# Shaping an antibody against a cryptochrome/photolyase domain protein

The target is a Gemmatimonadota protein annotated as containing a cryptochrome/DNA photolyase FAD-binding domain.

Target sequence: MSRRGDPPLPPIPPPRDPSALLLDWREFRSRREGMVHAMSGGLWLHRHVWFGRRLAHLVSCDRARLLAWGDRVGLPAERLQYHPLKDPRDGLRREAWHWDLGGPYLPPPR

The binder is an antibody Fv, numbered sequentially along its heavy (VH) and light (VL) chains.

Starting design: VH: QVQLVQSGAEVKKPGASVKVSCKAFGYTSSRYFVHWVRQAPGQGLEWVGWIFNEDSETNYAQKFQGRVTMTRDTSISTAYMELSRLRSDDTAVYYCARADYDYPDKEIWGQGTMVTVSS VL: DIQMTQSPSSVSASVGDRVTIACRASESVGNKLNWYQQRPGKAPQLLIYAASNLQSGVPSRFSGSGSGTDFTLTINSLQPEDFATYYCQQTLELPLTFGGGTKLEIK

Co-folded model of the target and the binder:
């Protein structure tokens, strides 16, 4: 039966190229450093935990770069989330996107 | 408004199995846990495990490992917990709860299912 | 496993009082701590998630504070409907563990 208007997202296929999960992103100790990296067009990996499950956001203002990364690892483009963020360099809100990563798509620790 | 409705009370003999259902009505997203939590009479809350809807990943507390199976049927918005090789100390109210990744401020609980295990 | 210890195990208070309930984790859980209310004969309900964020619909007289190992639930201006048992739960590491509960009785 219907949900609150949105259908569920399709099941995520297994990663096409698991080795690509390790590429092009950086982690940082502080949220501010990560935000600066993301707003400069880099890929910022931000790990978090939710009810004991390990997850991550892969964040950037560069939508095309995120889509290319996602395509390489096998993520359907419709799973890319839009979420504007406050750029710490000048305090202005700017467009940003992220992947929600978990399970087989969670990059392993380096 | 989202609501969780659980199956009715069960009386079982030691050694049997029980399968409790938890049906969601209203909004359903793809990224949520269904937690199962039990409460023996007069006791506190005990986490049994969870299933993550999106990929069916499960995790069980060690004391239930090998005896519990959590599944879901998204076509009817229903999660299940099956507990096998029942013993008298499994007598408890079993609750399901849904925690949504996108709406962390809207966790909802079912009404509970009493499972009584007696000889 | 992370052990969660609640204190006191029970407390009696009057309507209008301020009540504080403590929860201590055996190792740091960051801010990954929930508070639940369970009224007699009812299912538990989430009050607070991530240490300090109120669940939708929870009255502002409830607040949570703390991080790491020491956490506090505070109820300002206690109301008759607040008679219940309160549980903390750490949500950082599996298995997810609850405190033993604090029973709040209204005089």
């Amino acid at each position: 039966m219907s949900r609150r208007g949105d259908p569920p997202l399709p099941p995520i296929p297994p990663p096409r190229d698991p080795s690509a999960l390790l590429l092009d992103w950086r982690e940082f100790r502080s949220r501010r450093e990560g935000m600066v990296h993301a707003m400069s067009g880099g890929l910022w990996l931000h790990r978090h935990v939710w009810f004991g499950r390990r997850l991550a956001h892969l964040v950037s203002c560069d939508r095309a770069r995120l889509l290319a990364w996602g395509d390489r690892v096998g993520l359907p483009a419709e799973r890319l989330q839009y979420h504007p963020l406050k750029d710490p360099r000048d305090g202005l809100r700017r467009e940003a996107w992220h992947w929600d990563l978990g399970g087989p798509y969670l990059p392993p620790p380096r | 408004q989202v609501q969780l409705v659980q199956s009715g009370a069960e009386v079982k003999k030691p050694g049997a199995s029980v399968k409790v259902s938890c049906k969601a009505f209203g909004y359903t997203s793809s990224r949520y846990f269904v937690h199962w939590v039990r409460q023996a009479p007069g006791q506190g809350l005990e986490w049994v495990g969870w299933i993550f809807n999106e990929d069916s990943e499960t995790n069980y507390a060690q004391k239930f490992q090998g005896r519990v199976t959590m599944t879901r049927d998204t076509s009817i918005s229903t999660a299940y917990m099956e507990l096998s090789r029942l013993r008298s100390d499994d007598t408890a109210v079993y609750y399901c709860a849904r925690a949504d990744y996108d709406y962390p401020d809207k966790e909802i609980w079912g009404q509970g299912t009493m499972v009584t295990v007696s000889s | 496993d992370i052990q969660m210890t609640q204190s006191p195990s029970s407390v009696s208070a009057s309507v209008g009082d301020r009540v504080t309930i403590a929860c201590r984790a055996s190792e740091s859980v960051g801010n990954k701590l929930n508070w639940y209310q369970q009224r007699p004969g009812k299912a538990p309900q989430l009050l607070i998630y991530a240490a300090s964020n109120l669940q939708s619909g929870v009255p502002s007289r409830f607040s949570g504070s703390g991080s790491g190992t020491d956490f506090t639930l505070t109820i300002n201006s206690l109301q008759p409907e607040d008679f219940a048992t309160y549980y903390c739960q750490q949500t950082l590491e599996l298995p997810l563990t609850f405190g033993g509960g604090t029973k709040l009785e209204i005089k």

The site centres on target Val49, Trp50, Phe51, Gly52 and Arg53, a largely hydrophobic stretch ending in a positive charge. Neighbouring strands, a helix and the N-terminal loop complete it. All structures and outcomes here come from computer prediction, so real binding may differ.

## The rim and the Trp50–Phe51 patch of the target

Q: VH Ser29 has no stable contact with the target. What follows from mutating serine 29 to tyrosine?

A: Predicted affinity falls, so the starting design remains the current lead. The ring reaches target Pro7 and Leu9, but VH Tyr103 leaves target Arg4, possibly a poor trade.

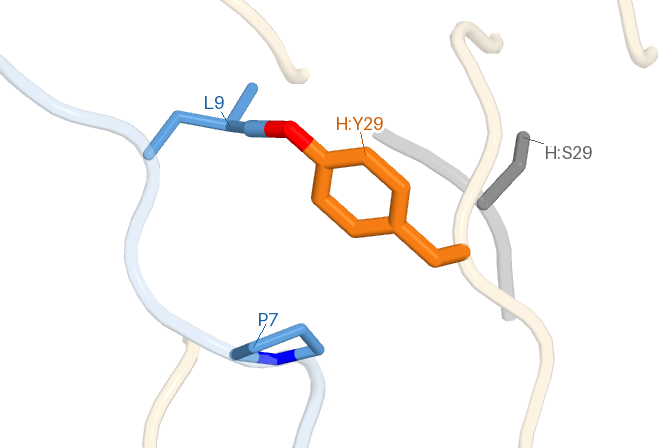
VH serine 29 to tyrosine near target Pro7 and Leu9, with the old side chain gray, the new one orange and target residues blue. Here and below, any dashes link polar atoms that lie close in one sampled model; the discussion ignores those that don't recur across predictions.

Q: What about VH glycine 26 to isoleucine with VL leucine 96 to proline? The glycine has no lasting contact, while the leucine rests against target Phe51.

A: The pair makes predicted affinity fall. The isoleucine finds no partner and the proline still meets Phe51, but the binder shifts. Either mutation could strain its loop's backbone.

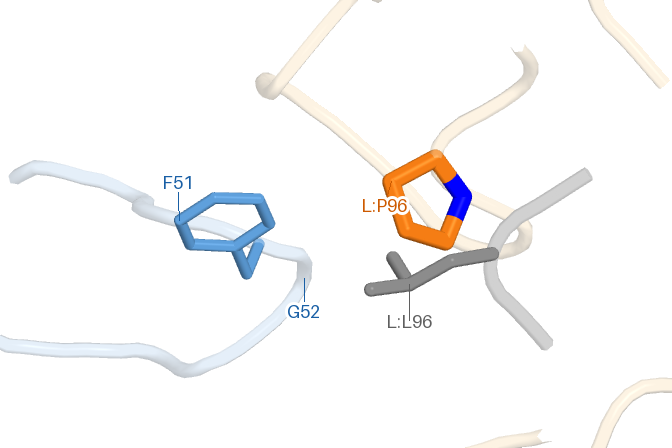
VL leucine 96 to proline, with target Phe51 and Gly52.

Q: VH Asp100 only grazes target Trp50. How does aspartate 100 to phenylalanine fare?

A: Predicted affinity holds about level. The ring also just grazes Trp50, so it probably buries little extra surface.

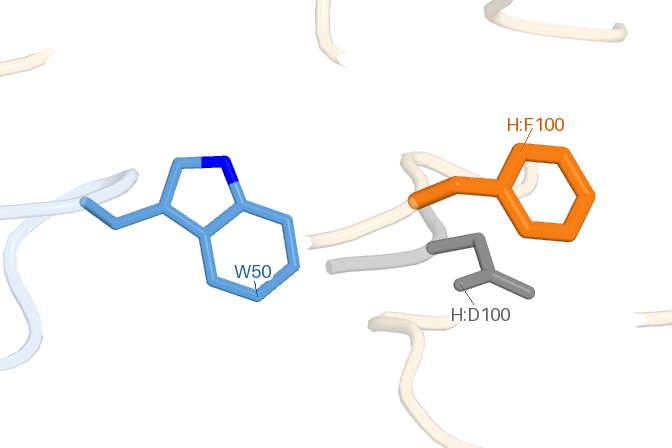
VH aspartate 100 to phenylalanine beside target Trp50.

Q: VH Ala99 sits against target Phe51. What does alanine 99 to histidine do?

A: There is little change in predicted affinity. Histidine keeps that contact, and VH Tyr101 gains a hydrogen bond to target Asp100 without evident benefit.

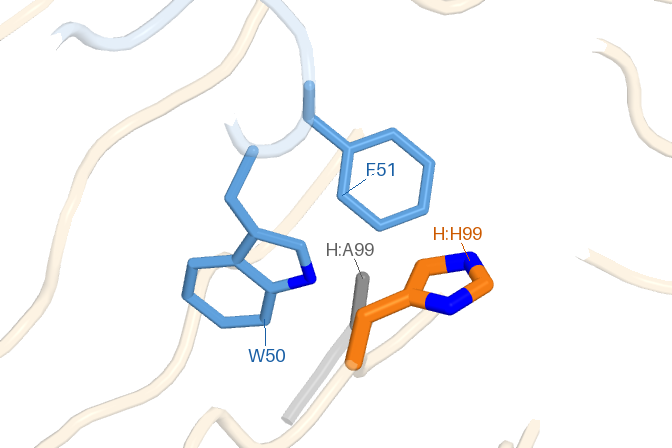
VH alanine 99 to histidine, with target Trp50 and Phe51.

Q: One candidate combines VH serine 30 to threonine, phenylalanine 52 to tyrosine and glutamate 107 to methionine. On the target, the serine touches Pro8, the phenylalanine meets Trp50 and Arg53, and the glutamate brushes Phe51. What results?

A: Predicted affinity stays much the same. Methionine packs against Phe51, but tyrosine retains only Arg53 and threonine has no regular partner. Gains and losses may cancel.

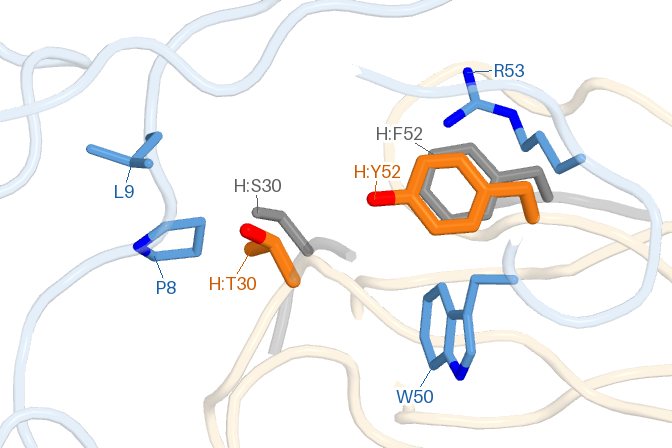
VH phenylalanine 52 to tyrosine and serine 30 to threonine, with target Pro8, Leu9, Trp50 and Arg53.

Q: VL Leu92 leans on target Val49. What comes of leucine 92 to alanine?

A: Predicted affinity is essentially unchanged. Alanine only skims target Val49 and Gly52, suggesting that the longer side chain contributes little.

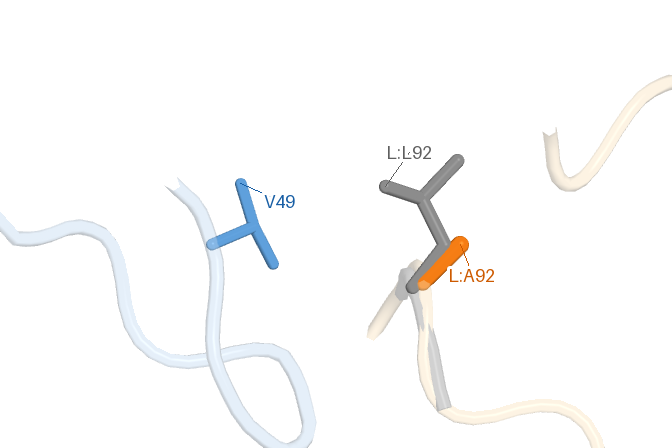
VL leucine 92 to alanine beside target Val49.

## The VH loops around target Trp50 and Arg53

Q: VH Tyr27 contacts target Arg4, VH Phe52 covers target Trp50 and Arg53, and VL Gln89 grazes target Phe51. What happens with VH tyrosine 27 to glutamate, VH phenylalanine 52 to glutamate and VL glutamine 89 to lysine?

A: Predicted affinity falls steeply. The binder cannot be placed reliably, so its contacts are unknown. Removing two rings and adding charges around a hydrophobic patch may be responsible, but no single mutation can be blamed.

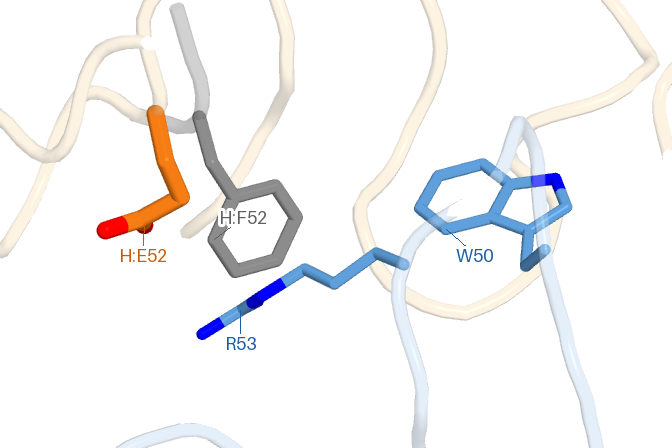
VH phenylalanine 52 to glutamate, overlaid on the earlier pose with target Trp50 and Arg53.

Q: How does VH serine 30 to threonine fare alongside VH phenylalanine 33 to methionine? The serine touches target Pro8, and the phenylalanine spans target Trp50, Phe51 and Arg53.

A: Predicted affinity rises, and this candidate becomes the current lead. Methionine keeps the same partners, while threonine lightly touches target Leu9. A flexible side chain may fit the patch more closely, though neither mutation is tested alone.

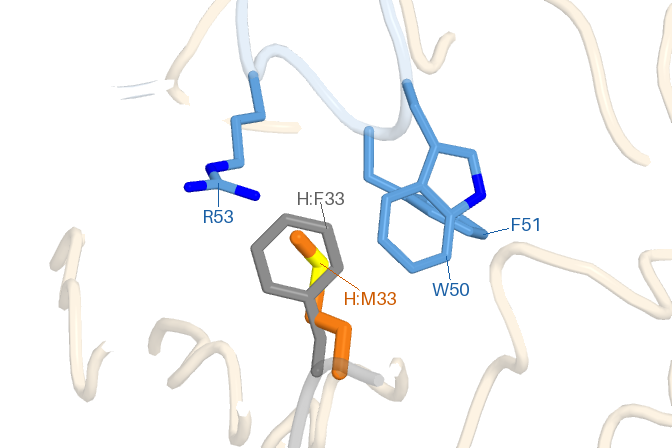
VH phenylalanine 33 to methionine, with target Trp50, Phe51 and Arg53.

Q: VH Phe52 still lies against target Trp50 and Arg53. What does phenylalanine 52 to tryptophan bring?

A: It brings a rise in predicted affinity and joins the current lead. Tryptophan keeps both partners, and VH Ala99 now also reaches target Trp50. The broader ring probably covers the aromatic and arginine side chains more fully.

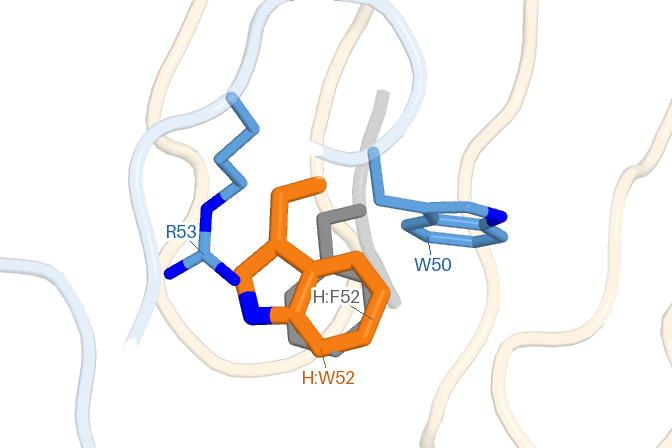
VH phenylalanine 52 to tryptophan, with target Trp50 and Arg53.

Q: What about VH aspartate 100 to arginine, aspartate 102 to tyrosine and tyrosine 103 to histidine? In the current lead, the first grazes target Trp50, the second forms a salt bridge with target Arg3, and the third hydrogen-bonds to target Ser2 while touching Arg3 and Arg4.

A: Predicted affinity falls. The arginine remains marginal, the new tyrosine meets target His57 and Asp100, and the histidine hardly reaches target His83. Losing the hold on the target's N-terminus is a plausible cause.

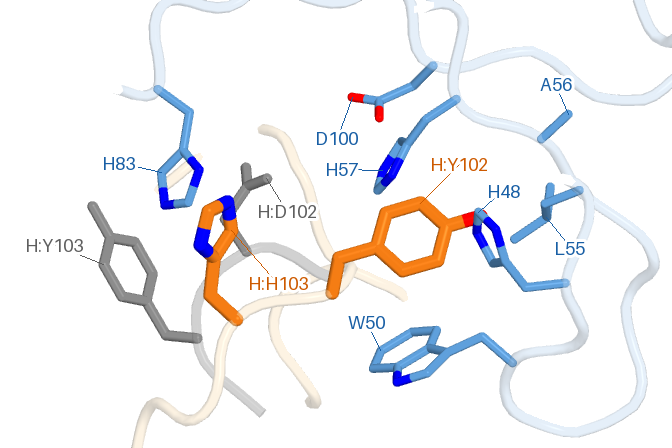
VH aspartate 102 to tyrosine and tyrosine 103 to histidine, with target residues including His57, His83 and Asp100.

Q: VH Trp52 covers target Trp50 and Arg53. How does tryptophan 52 to glutamate compare?

A: The result is a fall in predicted affinity. Glutamate forms a salt bridge with Arg53, but both it and VH Ala99 lose target Trp50. Aromatic packing seems worth more here than another charge pair.

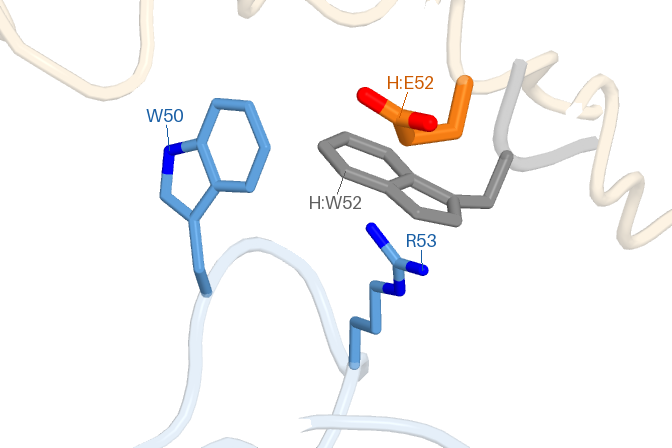
VH tryptophan 52 to glutamate, with target Trp50 and Arg53.

Q: What follows from VH methionine 33 to leucine, tryptophan 52 to tyrosine and tyrosine 103 to glutamate? The first two share target Trp50 and Arg53, the methionine also meets target Phe51, and the third engages target Ser2, Arg3 and Arg4.

A: Predicted affinity falls for this candidate. The new tyrosine keeps both partners, but leucine misses Arg53 and glutamate makes no lasting contact. Thinner packing at several places may add up.

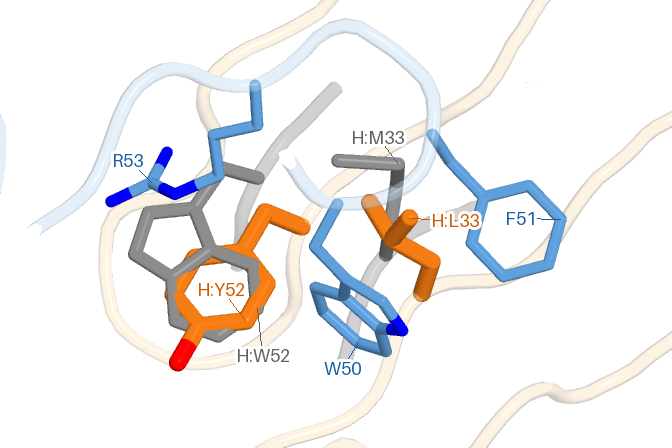
VH methionine 33 to leucine and tryptophan 52 to tyrosine, with target Trp50, Phe51 and Arg53.

## The flanks of the site

Q: VH Ser29 still has no stable partner. What does serine 29 to tyrosine do in the current lead?

A: This time predicted affinity barely moves. The ring lies against target Arg3 instead of Pro7 and Leu9, so its effect apparently depends on the surrounding residues.

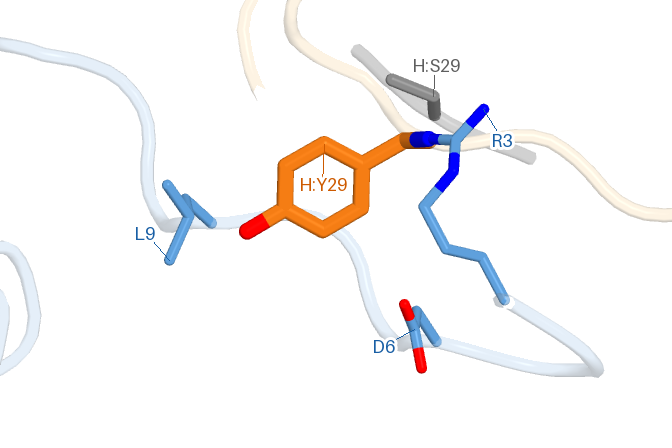
VH serine 29 to tyrosine, with target Arg3, Asp6 and Leu9.

Q: VH Arg31 forms a salt bridge with target Asp100 but sits near the like charges of target Arg3 and Arg79. What comes of arginine 31 to leucine?

A: Predicted affinity remains about even, and the current lead stands. The binder shifts, with leucine against target Leu55 and Asp100. New packing and reduced repulsion may offset the lost bridge.

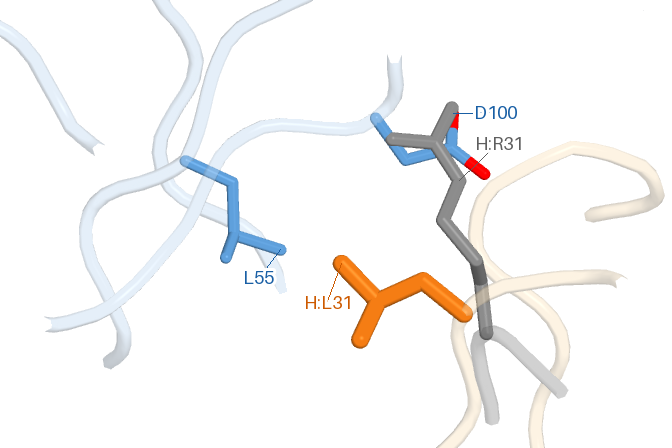
VH arginine 31 to leucine, with target Leu55 and Asp100.

Q: What about VH glutamate 57 to tryptophan with VL glutamine 89 to isoleucine? The glutamate forms a salt bridge with target Arg53, and the glutamine brushes target Phe51.

A: Predicted affinity falls sharply. In a shifted pose, tryptophan only skims target Arg53 and Pro104, and isoleucine has no consistent contact. The lost bridge is a likely cost, although both steep falls also involve replacing VL Gln89.

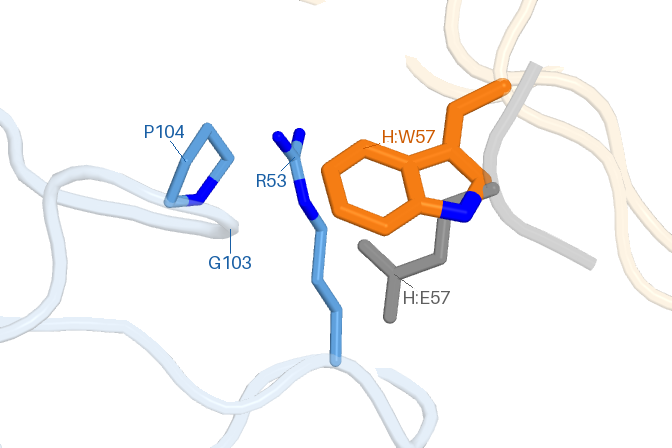
VH glutamate 57 to tryptophan, with target Arg53, Gly103 and Pro104.

Q: How do VH arginine 31 to leucine, VL lysine 32 to histidine and VL glutamine 55 to arginine fare together? The old arginine pairs with target Asp100, the lysine hydrogen-bonds to the backbone of target Val49, and the glutamine has no regular partner.

A: Predicted affinity rises, making this the current lead. The pose shifts, and leucine again meets target Leu55 and Asp100. Histidine keeps the backbone bond and adds packing against Val49, while VL Arg55 finds no stable contact. VH Glu54 switches its salt bridge from target Arg79 to Arg53. Since the leucine alone is neutral, the gain probably needs at least one VL mutation, with histidine offering the more visible explanation.

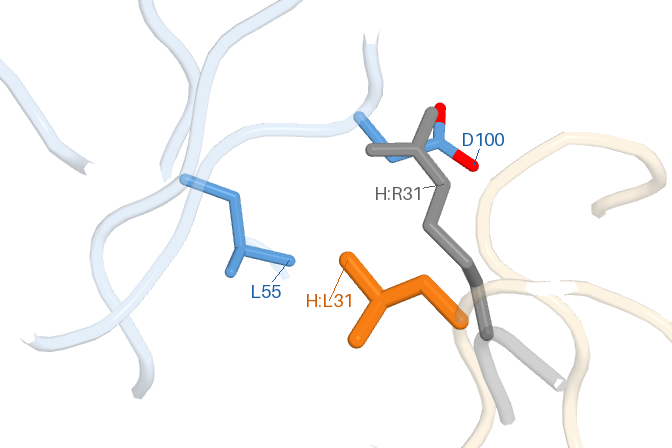
VH arginine 31 to leucine in the combined candidate, with target Leu55 and Asp100.

## The whole interface

That candidate is the best overall, with predicted affinity far above the start and a confidently modelled interface. It carries VH Thr30, Leu31, Met33 and Trp52, plus VL His32 and Arg55.

Final design: VH: QVQLVQSGAEVKKPGASVKVSCKAFGYTSTLYMVHWVRQAPGQGLEWVGWIWNEDSETNYAQKFQGRVTMTRDTSISTAYMELSRLRSDDTAVYYCARADYDYPDKEIWGQGTMVTVSS VL: DIQMTQSPSSVSASVGDRVTIACRASESVGNHLNWYQQRPGKAPQLLIYAASNLRSGVPSRFSGSGSGTDFTLTINSLQPEDFATYYCQQTLELPLTFGGGTKLEIK

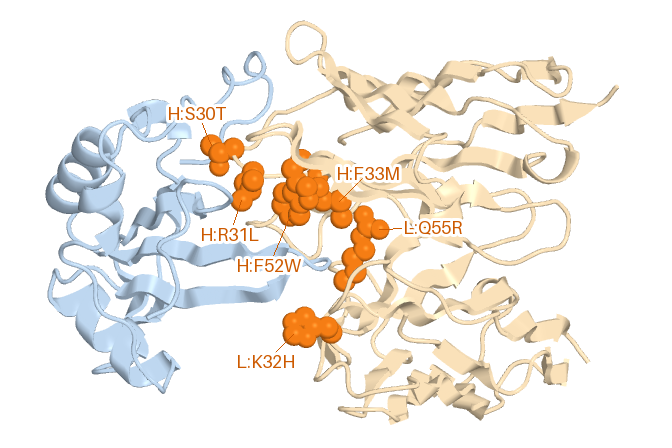
The final complex, with the target pale blue, the binder pale orange and side chains that differ from the start as orange spheres.

The predictions favor close packing around the target's aromatic pair. VH Met33, His35 and Ala99 and VL Thr91 and Leu96 surround target Phe51, while VH Trp52 and Tyr101 cover target Trp50 and Leu55. A broad aromatic ring at VH 52 is the best-supported preference, because single mutations isolate it.

Around this core, they favor acidic side chains at VH 54, 55 and 57 facing target Arg53, and hydrogen bonds to the target backbone from VH Trp50, VL His32 and VL Thr91. On the flank, small polar VH Thr30 hydrogen-bonds to target Gln81 and Asp100, beside hydrophobic VH Leu31. Most of these roles rest on modelled contacts rather than individual tests.

The predictions argue against glutamate at VH 52. More tentatively, since these mutations come in groups, they disfavor proline at VL 96 and replacing VH Glu57, VH Tyr103 or VL Gln89. Adding a ring at VH 29, 99 or 100 brings no predicted gain.